# Designing a minibinder for deoxyuridine 5'-triphosphate nucleotidohydrolase

The target is deoxyuridine 5'-triphosphate nucleotidohydrolase from Actinomycetota.

Target sequence: MKVEIQLAEGVPLPTRAIDGDAGFDLRSNVSVELAPCSRTLISTGIRLSMPQGLCALVLPRSGLALKHGITLMNSPGLIDSGYRGEIKVILYNSDTQNHFLISEGDRVAQILFLSYPDIEFVTSEYLTSSERGTGGFGHSGL

Starting binder: QDEYRRFIRAQAERAKATLRAMLNQGTDRKLVRHVFDTESDTLDALAEIAGVDGDDFGFDEIEARLR

All structures and outcomes here come from a prediction model rather than measurement, so real binding may differ.

## Helix 1 and its neighbours

What happens when binder Gln11 goes to Asn and Val32 to Thr?

Prediction: Binding is essentially unchanged, so the starting design remains the incumbent, the best so far. Gln11 only grazes the target, while the shorter Asn hydrogen-bonds to the backbone of target Ser75, without evident benefit. Position 32, on helix 2, makes no lasting contact either way.

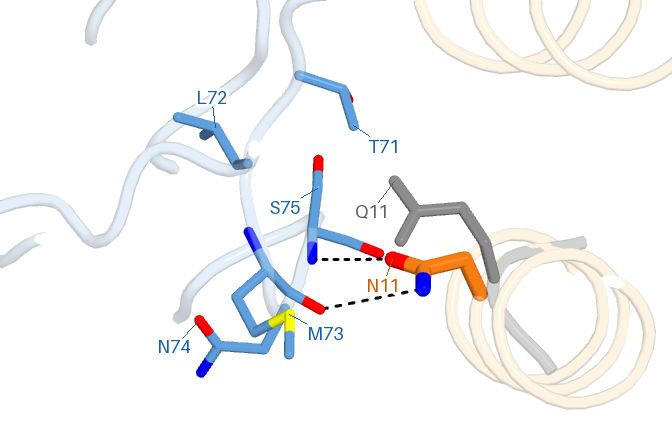
Gln11 to Asn near target Thr71 through Ser75, with the old side chain gray, the new one orange and the target blue. Each close-up shows one of several predicted models, with close polar atoms joined by dashes; a bond that most other predictions lack is treated as absent in the text.

How does Tyr4 to Leu, early in helix 1, fare?

Prediction: This design is expected to be a stronger binder and becomes the incumbent. Tyr4 rests on target Tyr92 and Ser94, hydrogen-bonding to the latter; Leu only lies against Ser94. Binder Gln11 gains hydrogen bonds to target Ser75, so the smaller residue may let the helix settle better.

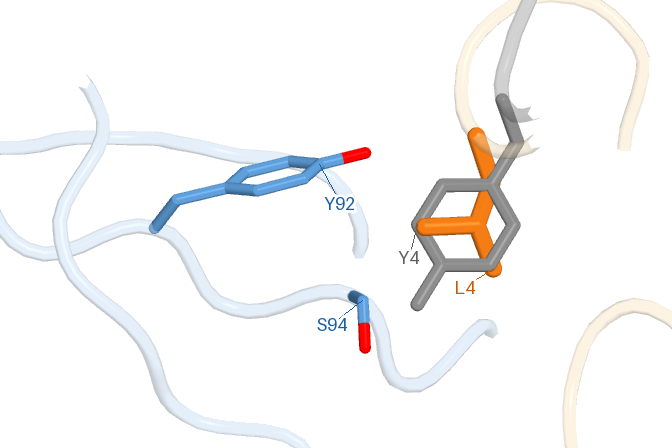
Tyr4 to Leu beside target Tyr92 and Ser94.

What about Phe7 to Tyr with Leu46 to Val?

Prediction: There is no clear change, and neither is kept. Tyr7 retains the packing on target Thr71, Met73 and Tyr92 and adds a hydrogen bond to the Leu72 backbone. The shorter Val46 keeps target Thr71 but loses Gly69, so the effects may cancel.

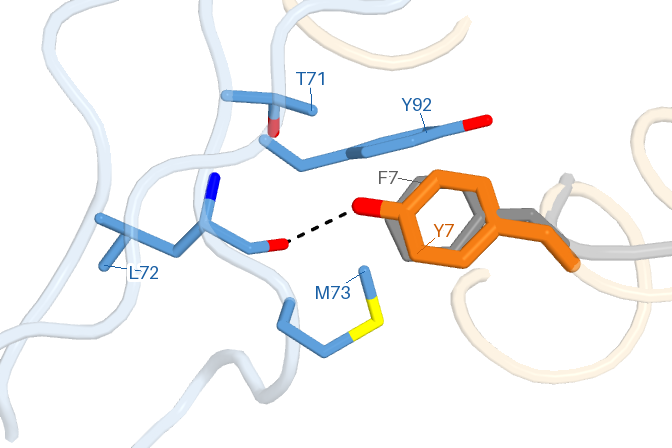
Phe7 to Tyr among target Thr71, Leu72, Met73 and Tyr92.

## Helix 2 and the central interface

What follows from Leu4 to Met, Leu31 to Asp, Glu39 to Gln and Ile49 to Met?

Prediction: The result is a large predicted loss. The methionines add packing on target Tyr92 and Gly69. However, Asp31 gives up leucine's grip on target Leu112 and Leu114, and Gln39 loses target Pro60. A charge beside those leucines is a plausible cause, though it is not tested alone.

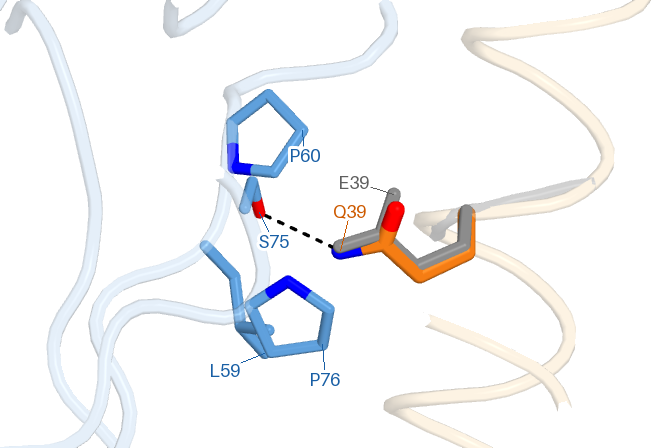
Glu39 to Gln near target Leu59, Pro60, Ser75 and Pro76.

How do Glu39 to Met and Asp41 to Glu compare with the incumbent?

Prediction: The pair is predicted to strengthen binding, and both are carried forward. Met39 trades a hydrogen bond to target Ser75 for packing against it, while staying on Pro60 and Pro76. Those nonpolar rings probably suit an uncharged side chain. The longer Glu41 hydrogen-bonds to target Ser62, which Asp hardly reaches. Either mutation could account for the gain.

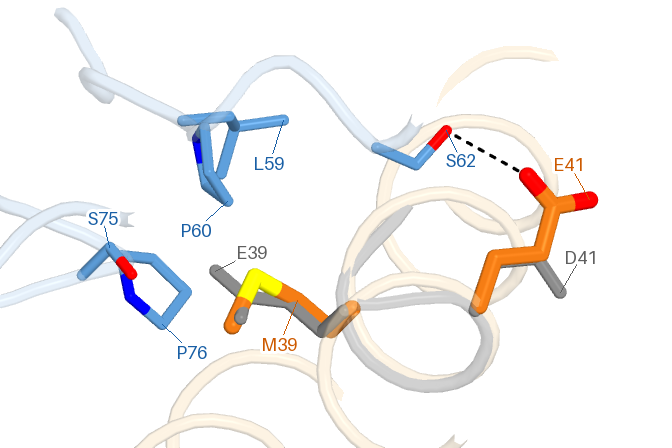
Glu39 to Met and Asp41 to Glu with target Pro60, Ser62, Ser75 and Pro76.

What if Met22 goes to Arg and Glu41 to Pro?

Prediction: This design scores far below the incumbent, and the model cannot place it reliably. In the incumbent, Met22 lies on target Leu114, an awkward neighbour for a charge. Proline cannot make the side-chain bond to target Ser62 and may also distort helix 2.

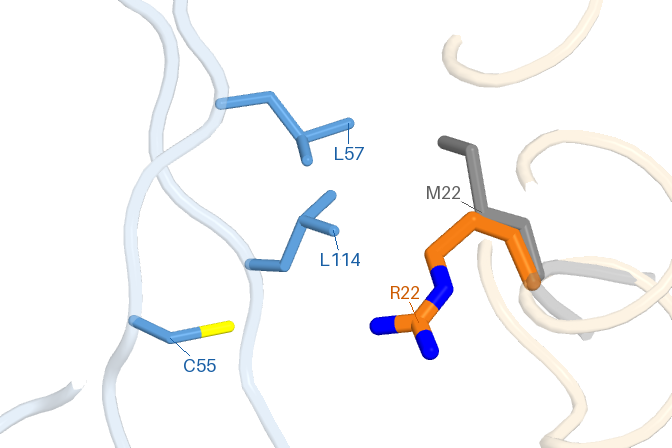
Met22 to Arg, overlaid on the earlier design's pose, near target Cys55, Leu57 and Leu114.

What is the effect of Arg14 to Tyr with Leu31 to Ala?

Prediction: The design is expected to be a weaker binder. Like Arg, Tyr14 sits against target Ser75 and Pro76 and hydrogen-bonds to the Pro76 backbone. Ala31 is too short to pack on target Leu112 and Leu114, and binder Thr18 loses target Leu57. Reduced nonpolar contact may explain the loss.

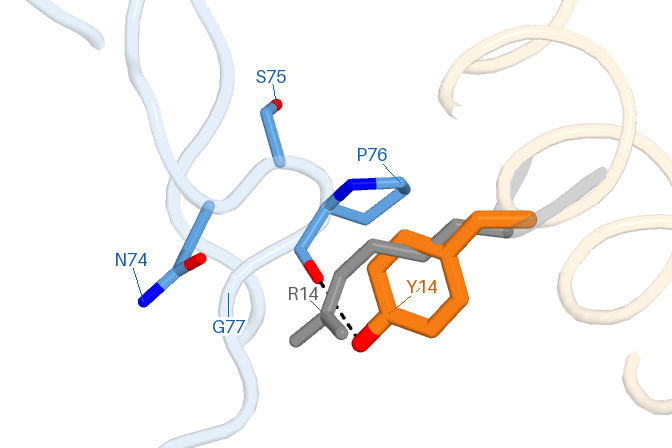
Arg14 to Tyr beside target Asn74 through Gly77.

## The target loop around Ser75 and nearby surfaces

What comes of Gln1 to His, Phe7 to Leu, Gln11 to Asn and His34 to Phe?

Prediction: Together they give a predicted gain, and all four enter the incumbent. Phe34 gives up histidine's hydrogen bond to target Gln110 but spreads over Ala22, Gly23, Leu59, Gln110 and Leu112, a largely nonpolar patch suited to its ring. Asn11 hydrogen-bonds to the backbone of target Leu72, Asn74 and Ser75, and to the Ser75 side chain, whereas Gln bonds to the Leu72 and Met73 backbone. Leu7 keeps the same partners as Phe, and His1 only brushes the target. No single mutation can be credited, and Asn11 brought no gain in its earlier setting.

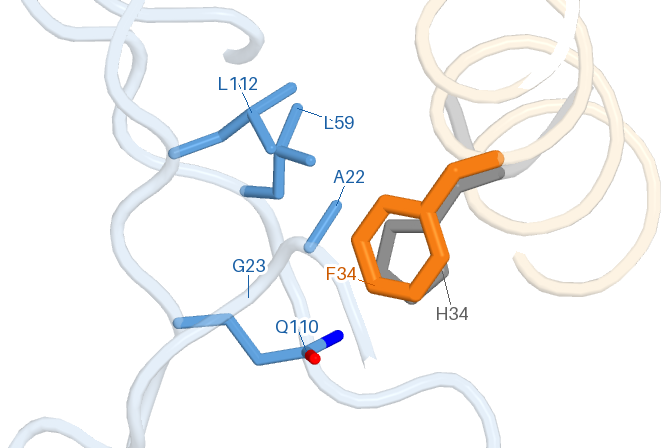
His34 to Phe against target Ala22, Gly23, Leu59, Gln110 and Leu112.

Where do Leu4 to Val, Asn11 to Tyr, Arg14 to Tyr and Glu41 to Gln lead?

Prediction: Binding is predicted to weaken sharply, with no dependable placement on the target. In the incumbent, Asn11 and Arg14 hydrogen-bond along the target loop from Asn74 to Pro76. Two bulky rings may not fit there, although the other mutations could contribute.

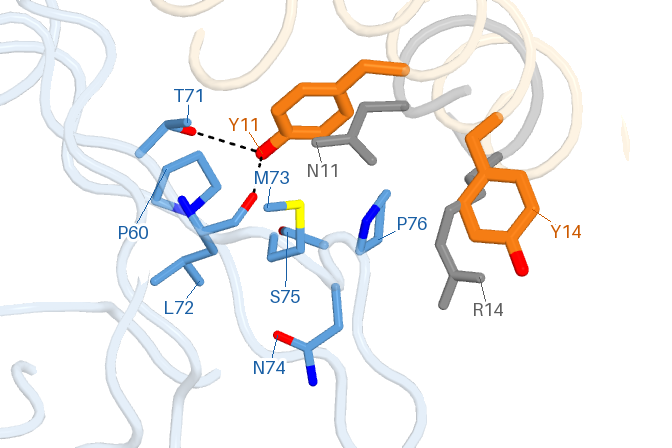
Asn11 to Tyr and Arg14 to Tyr near target Pro60 and Thr71 through Pro76.

What about Arg14 to Asn, Gln25 to Lys, Met39 to Ile and Glu41 to Tyr?

Prediction: This is a large predicted loss. Ile39 adds packing on target Leu59, but Lys25 and Tyr41 lose the hydrogen bonds to target Ser115 and Ser62. Asn14 still bonds to the target loop, while binder Asn11 loses much of its hold. The combined loss of polar contacts may be responsible.

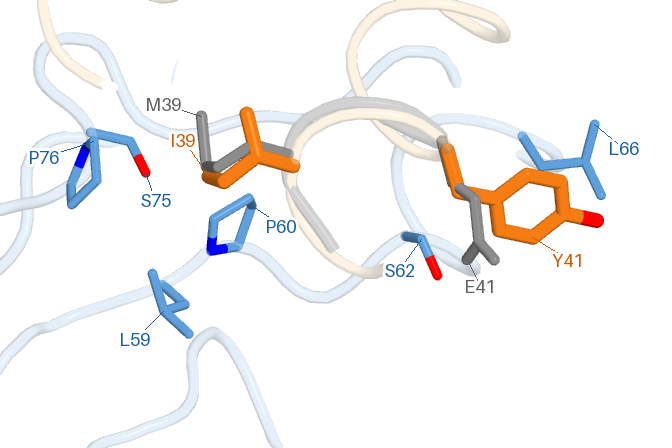
Met39 to Ile and Glu41 to Tyr near target Leu59, Pro60, Ser62 and Pro76.

How does Arg14 to Tyr fare alongside Ala45 to Glu?

Prediction: The pair scores far below the incumbent. Tyr14 now only skims the target loop, and binder Asn11 loses its backbone bonds to target Asn74 and Ser75. Glu45 gains a hydrogen bond to the backbone of target Leu66 but leaves Ala65. Loosening at the loop is a possible cause.

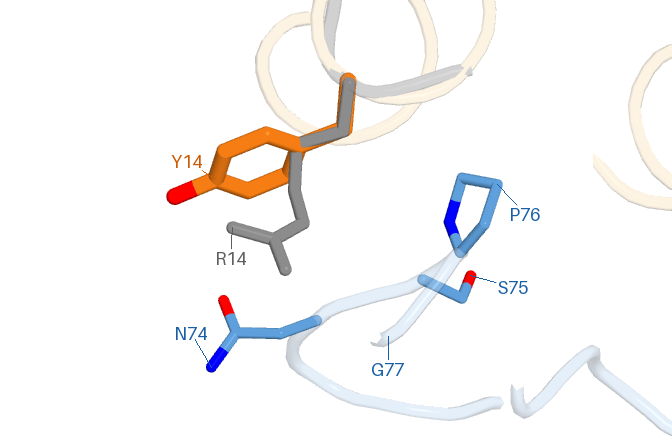
Arg14 to Tyr alongside target Asn74, Ser75, Pro76 and Gly77.

## Along both helices

What do His1 to Asn and Gln25 to Asn do?

Prediction: The design scores level with the incumbent, which stays. Position 1 remains on the fringe. Asn25, late in helix 1, exchanges a hydrogen bond to the backbone of target Ser115 for packing on Pro117, suggesting that the bond is replaceable.

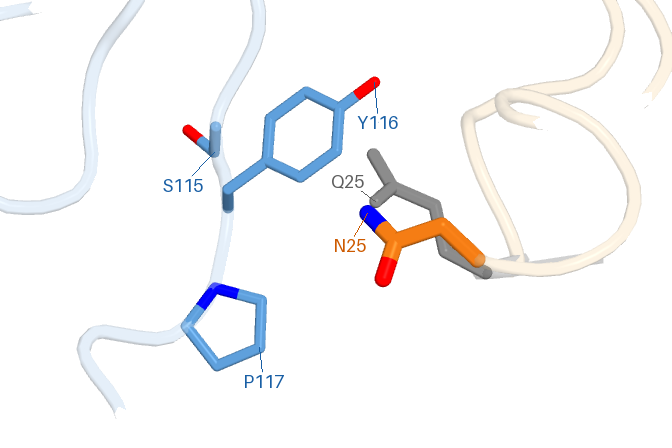
Gln25 to Asn near target Ser115, Tyr116 and Pro117.

What happens with Thr38 to Val, in the middle of helix 2?

Prediction: No appreciable change is expected, and Thr stays. Both similarly shaped side chains rest on target Pro60, so the hydroxyl appears unimportant.

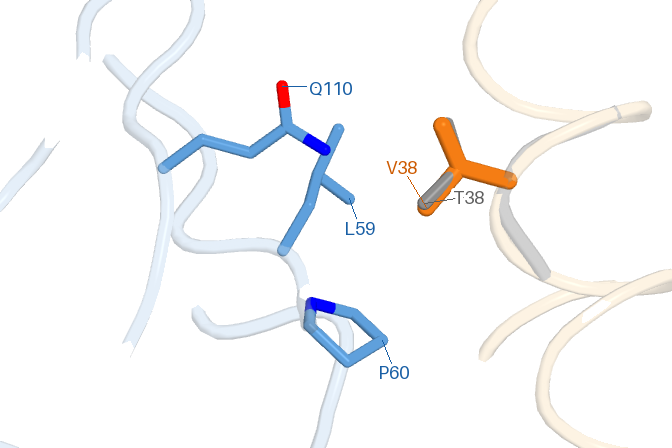
Thr38 to Val near target Leu59, Pro60 and Gln110.

What results from Glu3 to Asp, Arg14 to Leu, Ala15 to Ser and Thr42 to Pro?

Prediction: A much weaker binder is expected, and its position on the target is uncertain. Leu cannot supply Arg14's hydrogen bonds to the target loop. Proline may bend helix 2 just where Thr42 meets target Pro60. The individual effects cannot be separated.

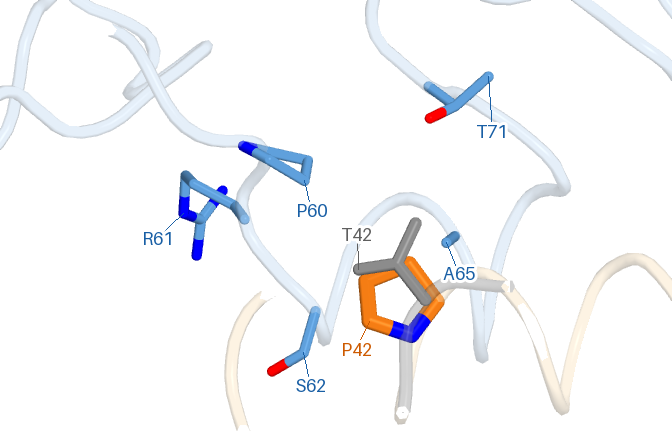
Thr42 to Pro near target Pro60, Arg61, Ser62, Ala65 and Thr71.

How do Glu3 to Pro and Ala15 to Leu fare?

Prediction: They are predicted to weaken binding greatly. Pro3 loses most of the contact with target Tyr92. Leu15 still meets target Pro76, but binder Asn11 loses its bond to target Asn74, and Thr38 leaves target Pro60. The larger leucine may shift the binder, though these changes do not fully explain so large a loss.

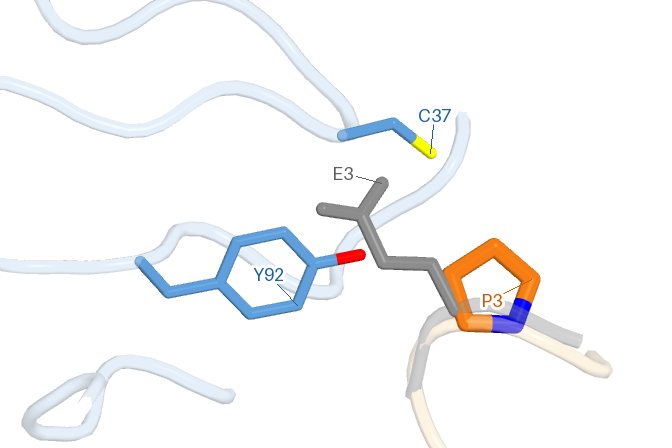
Glu3 to Pro beside target Cys37 and Tyr92.

What about Gln25 to Leu by itself?

Prediction: Predicted binding holds steady, and Gln is retained. Like Asn, Leu rests on target Pro117 instead of bonding to Ser115. This edge seems to accept polar or nonpolar side chains.

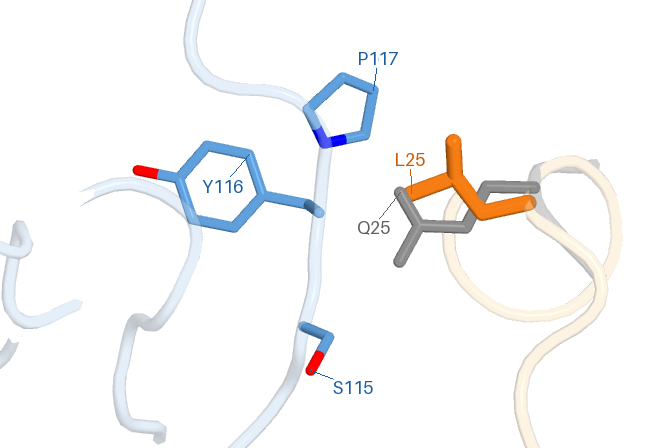
Gln25 to Leu near target Ser115, Tyr116 and Pro117.

What is the effect of Asp37 to Thr on helix 2?

Prediction: The design scores about the same and is not kept. Neither residue makes lasting contact with the target, which probably explains why removing the charge matters little.

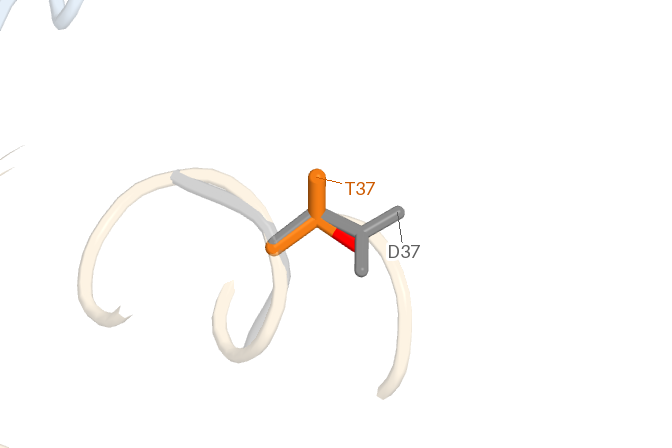
Asp37 to Thr, with no target residue close enough to draw.

And Lys16 to Val on helix 1?

Prediction: The outcome is a tie, leaving the incumbent in place. Position 16 stays clear of the target in both forms. Binder Asn11 switches a backbone bond from target Asn74 to Met73 without apparent cost.

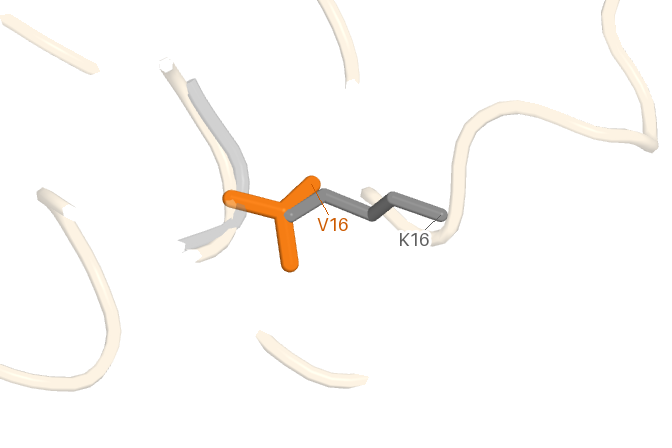
Lys16 to Val, with no target residue near enough to show.

What follows from Leu7 to Phe, Ala15 to Arg, Leu31 to Ala and Met39 to Ala?

Prediction: The predicted loss is large, and no trustworthy complex emerges. Phe7 was accommodated earlier, making it a less likely cause. Arg15 may crowd target Pro76, while Ala39 probably cannot fill the space methionine occupies against target Pro60 and Pro76.

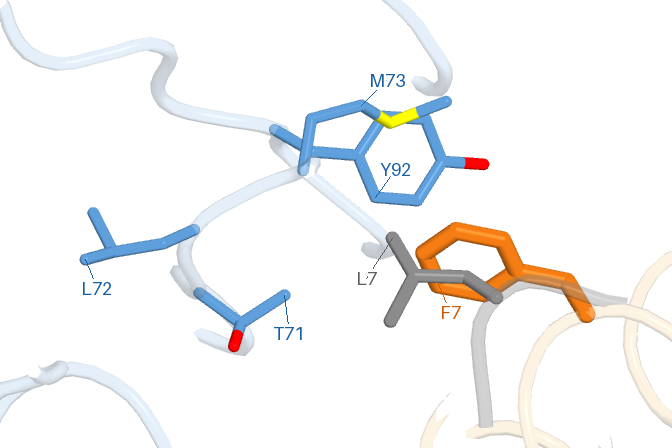
Leu7 to Phe among target Thr71, Leu72, Met73 and Tyr92.

## The whole interface

The best design carries Gln1 to His, Tyr4 to Leu, Phe7 to Leu, Gln11 to Asn, His34 to Phe, Glu39 to Met and Asp41 to Glu. It scores far above the starting binder, with a confidently predicted interface.

Final sequence: HDELRRLIRANAERAKATLRAMLNQGTDRKLVRFVFDTMSETLDALAEIAGVDGDDFGFDEIEARLR

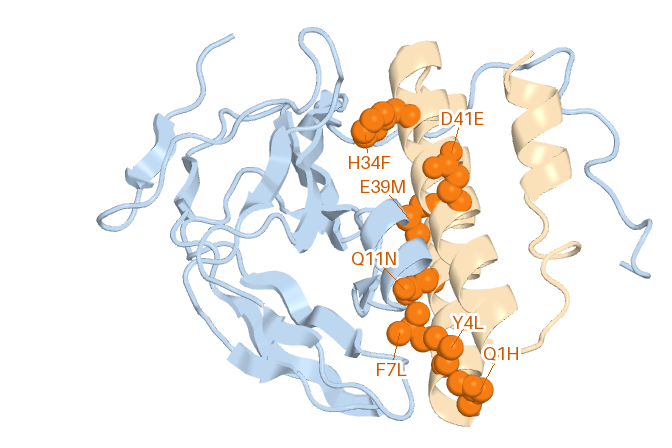
The final complex, with the target pale blue, the binder pale orange and side chains that differ from the start as orange spheres.

On helix 1, the predictions favor hydrogen bonding to the target loop around Ser75, supplied by Asn11 and Arg14, with small Ala15 against target Pro76. Nonpolar packing flanks these: Leu7 on target Thr71, Met73 and Tyr92, and Met22 on target Leu114. Leu is preferred to Tyr at position 4, the only gain traced to a single mutation.

On helix 2, they favor Phe34 on the patch around target Leu59 and Leu112, Met39 against target Pro60 and Pro76, and Glu41 reaching target Ser62. Thr42, Ala45 and Leu46 add packing on target Pro60, Ala65, Leu66 and Thr71. Thr or Val serves at position 38, and binder positions 16, 25, 32 and 37 tolerate some variation.

The predictions disfavor designs that put proline in the helices, replace Arg14, enlarge Ala15, shrink Leu31 or bring charge against the target's leucines. Each warning comes from combined mutations, so none is established for one position alone.